# Swaps in a nanobody against the ribonuclease P protein

Target, the ribonuclease P protein component from Actinomycetota: MIDSIRYRWEFAQLRSDGQYRRSGPIGLRWIRDGELPAPRVAFAIGKGVGNAVQRNRIRRRLRELLRSFDQHEQIVPGRYLFIVSQQATTSSFDDLRTHLSRLIGSE

Starting nanobody: EVQLVESGGGLVQTGGSLRLSCTASGSISSFSSMGWYRQVPGTQYELVAGILSDGELIYEDSVKGRFTISRDNAKNTLYLQMNSLKPEDTGMYYCAGYKSSTNTLSWGQGTQVTVSS

The site spans a target helix carrying Trp9, Gln13, Ser16 and Asp17, strand residues Gln19 and Trp30 to Arg32, and a loop from Asp33 onward. The binder's CDR1 and CDR2 meet the helix, CDR3 pairs with the backbone of target Arg32, and framework side chains cover target Trp9 and the loop. Numbering is sequential along each chain, not by an antibody scheme.

Structures and outcomes are computed, not measured, with effects on binding inferred from modelled interfaces.

## Round 1: Y98R

Binder Tyr98 in CDR3 rests against target Asp17, Gly18 and Ile31 and hydrogen-bonds to the Gly18 backbone. Arginine underperforms badly in silico, with no reliable placement on the target. Despite the nearby acid, a long, charged chain probably suits this partly nonpolar patch poorly.

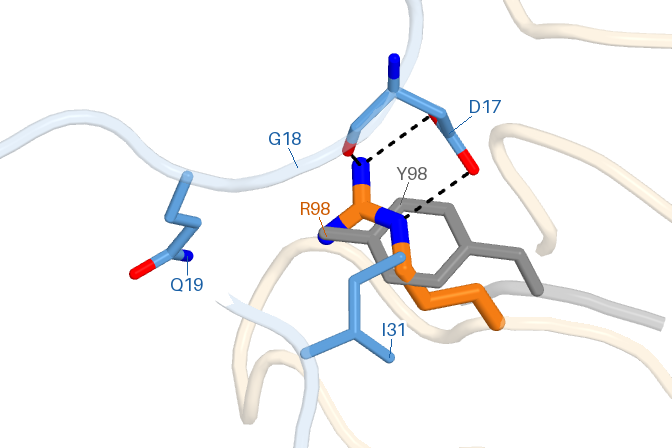
Y98R, with the old side chain gray, the new one orange, and target Asp17, Gly18, Gln19 and Ile31 blue. Dashes in these pictures mark polar contacts in a single prediction; only those that persist from model to model count as bonds in the text.

## Round 2: S100P

Binder Ser100 in CDR3 only grazes target Gln19. Proline outperforms it in silico and enters the parent sequence. Pro100 has no lasting contact, but binder Ser32 and Gln44 gain hydrogen bonds to target Asp17 and Asp3, while binder Ser53 loses its bond to target Ser16. Proline restricts the backbone and may hold CDR3 in a useful shape.

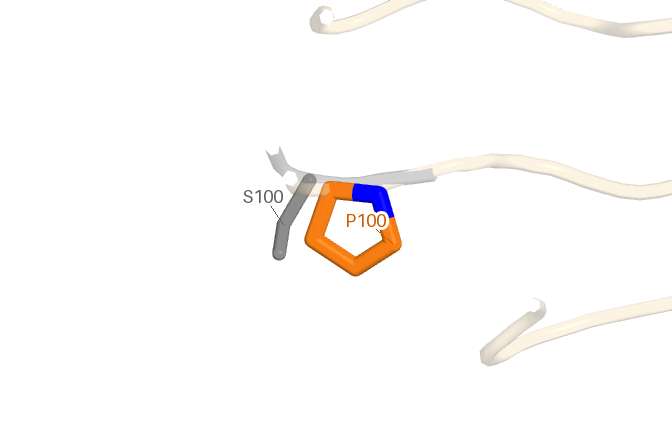
S100P, with no target residue near enough to draw.

## Round 3: L52I

Binder Leu52 in CDR2 lies against target Ala12. The swap underperforms in silico and is dropped. Ile52 merely brushes target Ala12 and Ser16; binder Ser53 regains its bond to target Ser16, but binder Ser33 loses one to target Gln13. Branching nearer the backbone may loosen the fit in these surroundings.

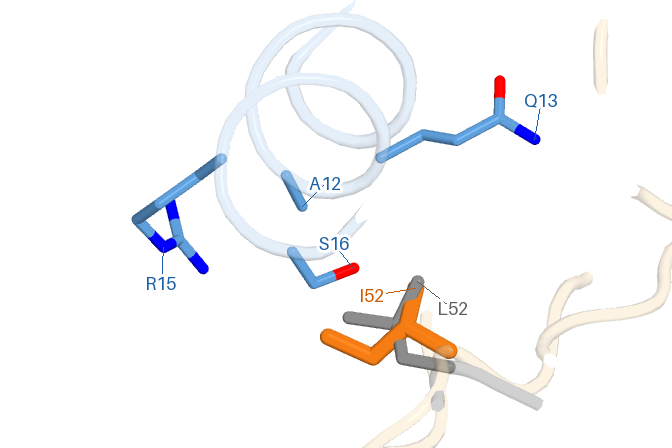
L52I beside target Ala12, Gln13, Arg15 and Ser16.

## Round 4: I58W, T104E and L105D

Binder Ile58 in CDR2 touches target Trp9. In CDR3, Thr104 and Leu105 hydrogen-bond to the target's Arg32 backbone, and Leu105 also leans on target Asp33. Together the swaps underperform severely in silico, leaving no trustworthy complex. New acids near target Asp33 could be repelled, though the bulky tryptophan may also be responsible.

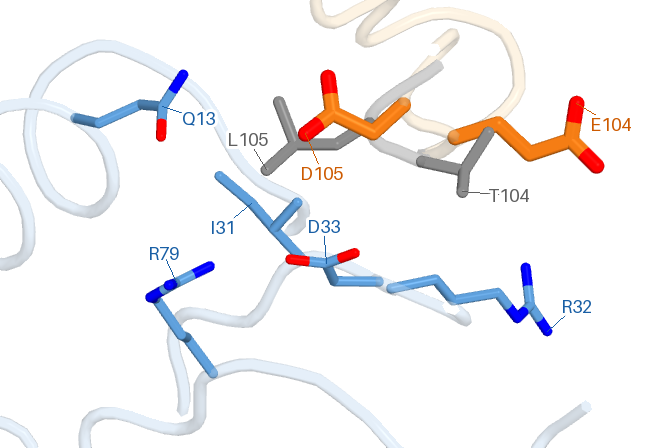
L105D and T104E overlaid on the earlier pose, near target Arg32, Asp33 and Arg79.

## Round 5: L105N

Binder Leu105 pairs backbone to backbone with target Arg32 and contacts Asp33. Asparagine ties with it in silico, so leucine stays. Asn105 keeps both contacts and adds hydrogen bonds to target Gln13 and Asp33, while binder Tyr98 bonds to the target's Gly18 backbone. The new bonds may only repay the cost of taking polar groups out of water.

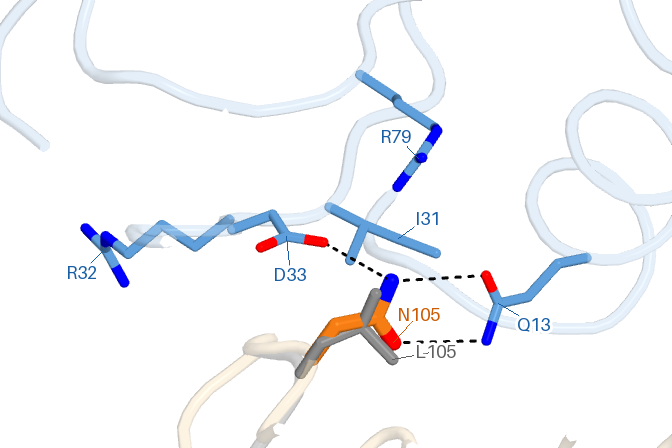
L105N among target Gln13, Arg32 and Asp33.

## Round 6: N103T

Binder Asn103 in CDR3 hydrogen-bonds to the backbones of target Gln19 and Trp30, and its own backbone pairs with target Arg32. In silico, threonine underperforms by a wide margin, and its complex is uncertain. The shorter, branched side chain probably cannot bridge the two strands as the amide does.

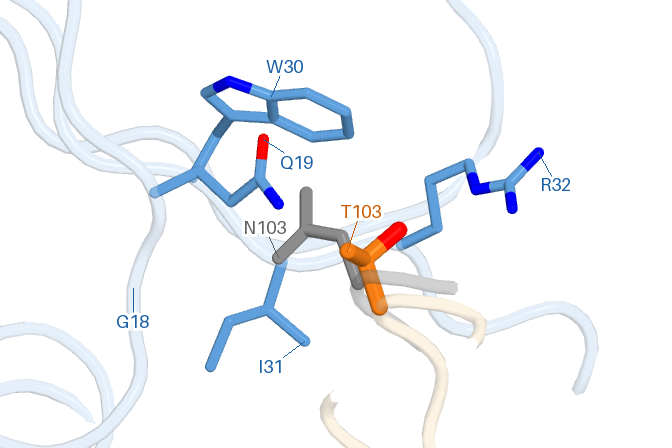
N103T beside target Gln19, Trp30 and Arg32.

## Round 7: T102D

Binder Thr102 in CDR3 uses its backbone to hydrogen-bond to target Arg32. The variant runs level with the parent sequence in silico and is not kept. Asp102 makes the same bond, suggesting that the side chain matters little here.

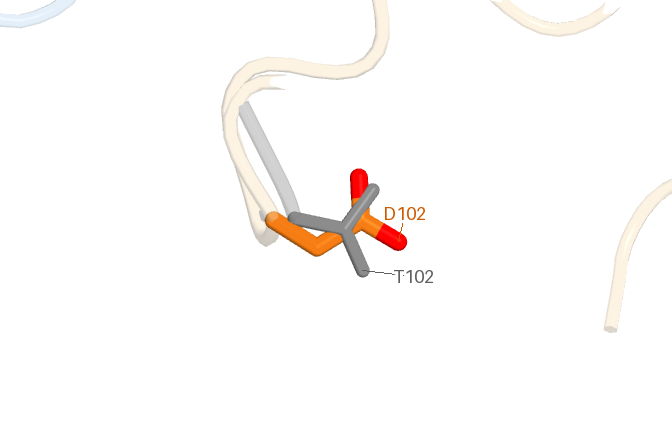
T102D, with no target residue within drawing range.

## Round 8: Y98W

Binder Tyr98 now sits against target Asp17 and Ile31. Tryptophan greatly underperforms in silico, and no dependable binding geometry emerges. Its double ring is probably too large for the space.

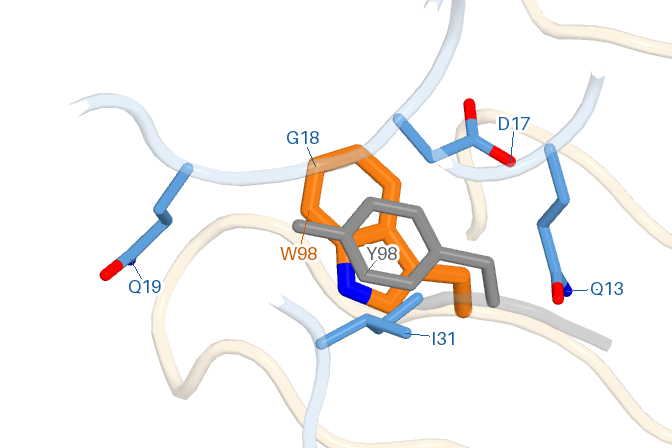
Y98W near target Gln13, Asp17 and Ile31.

## Round 9: Y98V

The same tyrosine, touching target Asp17 and Ile31, becomes valine. This variant outperforms the parent sequence in silico and replaces it. Val98 keeps both contacts and also reaches target Gln13. Binder Ser53 gains a hydrogen bond to target Ser16, while binder Ser33 loses one to target Gln13. A compact side chain may let the binder settle more easily between helix and strand.

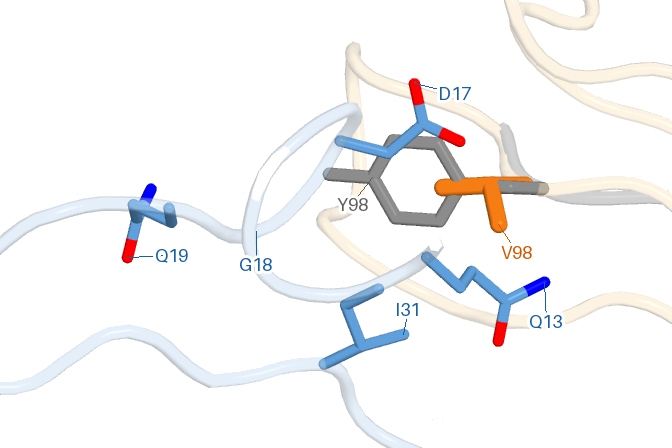
Y98V near target Gln13, Asp17 and Ile31.

## Round 10: S32K

Binder Ser32 in CDR1 hydrogen-bonds to target Asp17. Lysine performs about equally in silico, and serine remains. Lys32 lies against that aspartate without a salt bridge, apparently trading one modest contact for another.

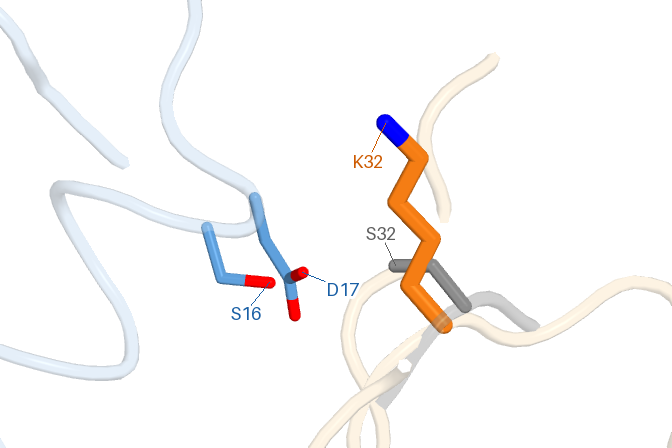
S32K beside target Ser16 and Asp17.

## Round 11: N103R

Binder Asn103 touches target Gln19 and bonds to the backbones of Trp30 and Arg32. With arginine, the design underperforms in silico. Arg103 retains the backbone pairing and rests on target Gln19 and Trp30, but no longer bonds to Trp30. Bonds from binder Ser53 and Thr102 to target Asp17 and Arg32 also disappear. Packing seems a poor substitute for the amide's precise bonding.

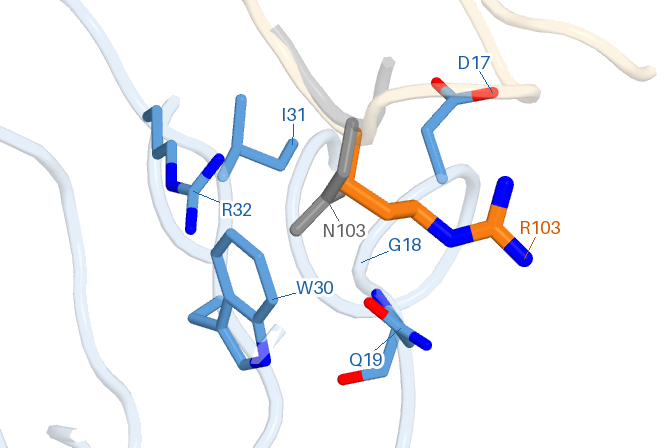
N103R against target Gln19, Trp30 and Arg32.

## Round 12: V98H

Binder Val98 contacts target Gln13, Asp17 and Ile31. The comparison is about even in silico, so valine stays. His98 touches only the latter two, but binder Ser33 picks up target Gln13 and Trp9, and binder Tyr37 switches from packing to hydrogen bonding with target Trp9. A small ring appears to fit, perhaps helped by these adjustments.

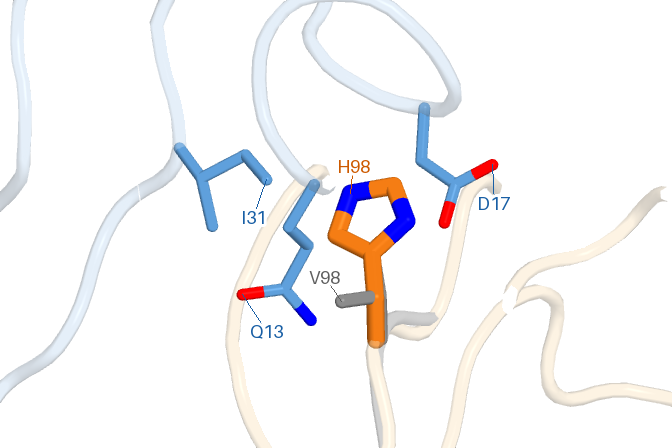
V98H among target Gln13, Asp17 and Ile31.

## Round 13: E56K, V98M and N103I

In the binder, Glu56 of CDR2 has no persistent contact, Val98 meets target Gln13, Asp17 and Ile31, and Asn103 holds target Gln19, Trp30 and Arg32. The trio underperforms heavily in silico and cannot be placed reliably. Losing the amide at 103 is a plausible cause, but the effects cannot be separated.

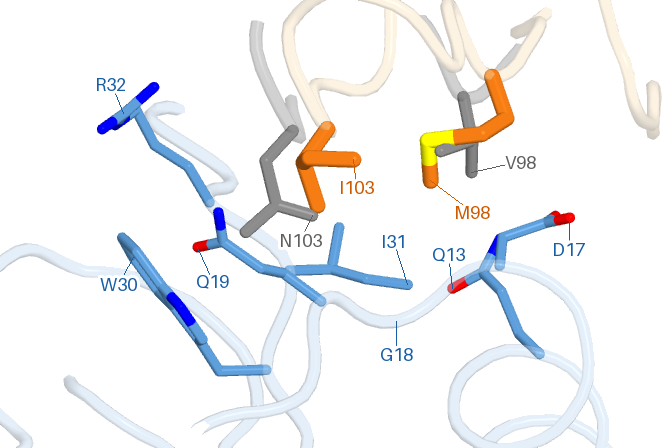
N103I and V98M near target Asp17, Gln19, Trp30 and Ile31.

## Round 14: S32K, G50A and L52I

Binder Ser32 bonds to target Asp17; in CDR2, Gly50 has no stable contact and Leu52 touches target Ala12. The combination outperforms in silico and becomes the parent sequence. Lys32 rests on target Asp17, Ile52 on target Ala12, and Ala50 still lacks a steady partner. Framework Tyr45 gains hydrogen bonds to target Asp33 and Arg79 and contact with Leu36.

Alone, S32K is neutral and L52I underperforms in an earlier parent sequence. Alanine might adjust the binder's internal packing, but it is never tested singly, so the credit goes to the set.

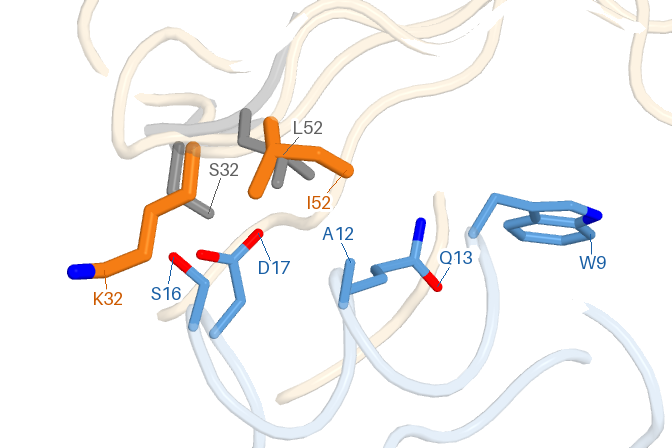
L52I and S32K along target Trp9, Ala12, Ser16 and Asp17.

## Round 15: E56Y, V98Y and N103K

Binder Glu56 now forms a salt bridge with target Arg8, while binder Val98 sits between helix and strand and Asn103 bridges the target's Gln19 and Trp30 backbones. In silico the variant underperforms sharply, giving no credible arrangement. The lost salt bridge, added bulk and missing amide could each contribute.

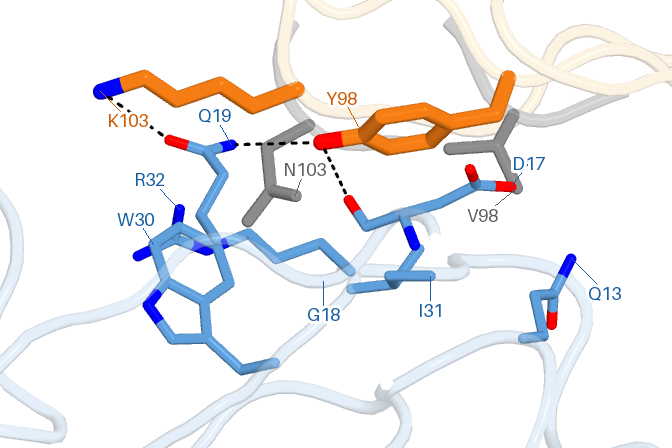
N103K and V98Y near target Asp17, Gln19, Trp30 and Ile31.

## Round 16: V98F

Binder Val98 nestles against target Gln13, Asp17 and Ile31. Phenylalanine underperforms it by a long way in silico. Phe98 loses target Gln13; binder Lys32 loses its contact with target Asp17, binder Ser33 its backbone bond to that residue, and binder Gln44 its bond to target Arg40. The ring may wedge neighbouring contacts apart.

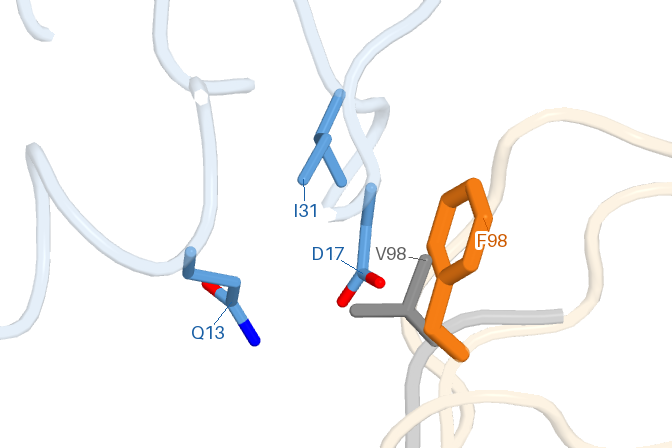
V98F among target Gln13, Asp17 and Ile31.

## Round 17: S33T, V98S and L105P

In the binder, Ser33 of CDR1 bonds to target Asp17 through side chain and backbone, Val98 touches target Gln13, Asp17 and Ile31, and Leu105 pairs with target Arg32. These swaps underperform drastically in silico, and the docking is unresolved. Proline lacks a backbone NH and could break that pairing, although no swap is isolated.

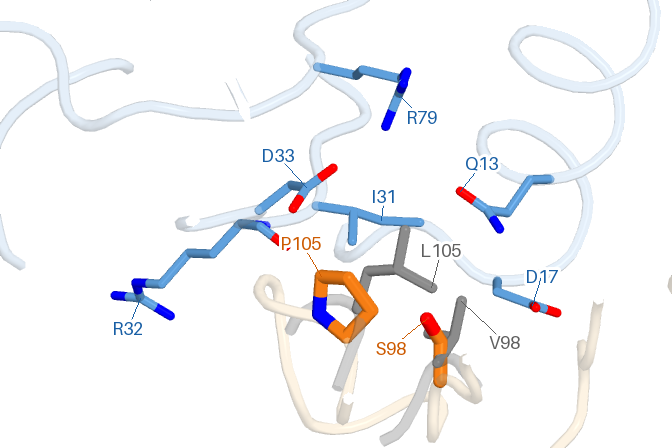
L105P and V98S overlaid on the earlier pose, near target Asp17, Ile31, Arg32 and Asp33.

## The resulting design

The best design comes from round 14, carries S32K, G50A, L52I, Y98V and S100P, and far outperforms the start in silico, with a confidently predicted interface.

Final sequence: EVQLVESGGGLVQTGGSLRLSCTASGSISSFKSMGWYRQVPGTQYELVAAIISDGELIYEDSVKGRFTISRDNAKNTLYLQMNSLKPEDTGMYYCAGVKPSTNTLSWGQGTQVTVSS

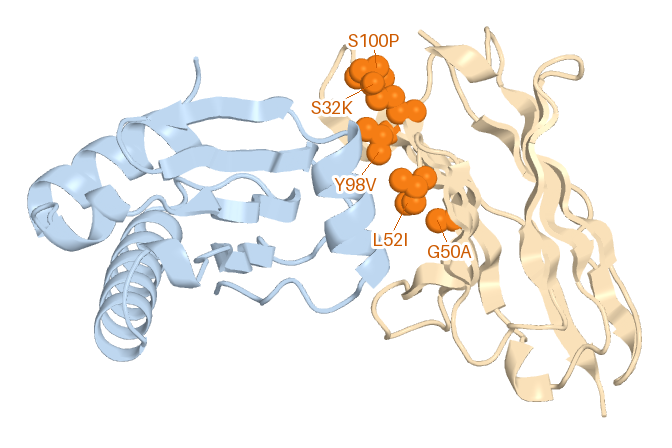
The final complex, with the target pale blue, the binder pale orange and side chains that differ from the start as orange spheres.

## What this target wants

The predictions favor a CDR3 whose backbone pairs with target Arg32 at binder positions 103 and 105, with Asn103 bridging target Gln19 and Trp30. They prefer a compact residue at binder 98, valine or histidine, and proline at 100. Binder positions 102 and 105 tolerate aspartate and asparagine, respectively.

Along the helix, the modelled binder surrounds target Trp9 with hydrophobic Tyr37, Leu47 and Ile58, offers the hydroxyls of Ser33 and Ser53 to target Asp17, and pairs Glu56 with target Arg8. Its Lys32, Ala50 and Ile52 are favored as a set. Framework Gln44, Tyr45 and Trp107 cover the target loop, though none is varied here.

The predictions argue against replacing binder Asn103 and against arginine or large aromatic rings at 98. Acids at 104 and 105 and proline at 105 are also suspect, but only on evidence from combined swaps.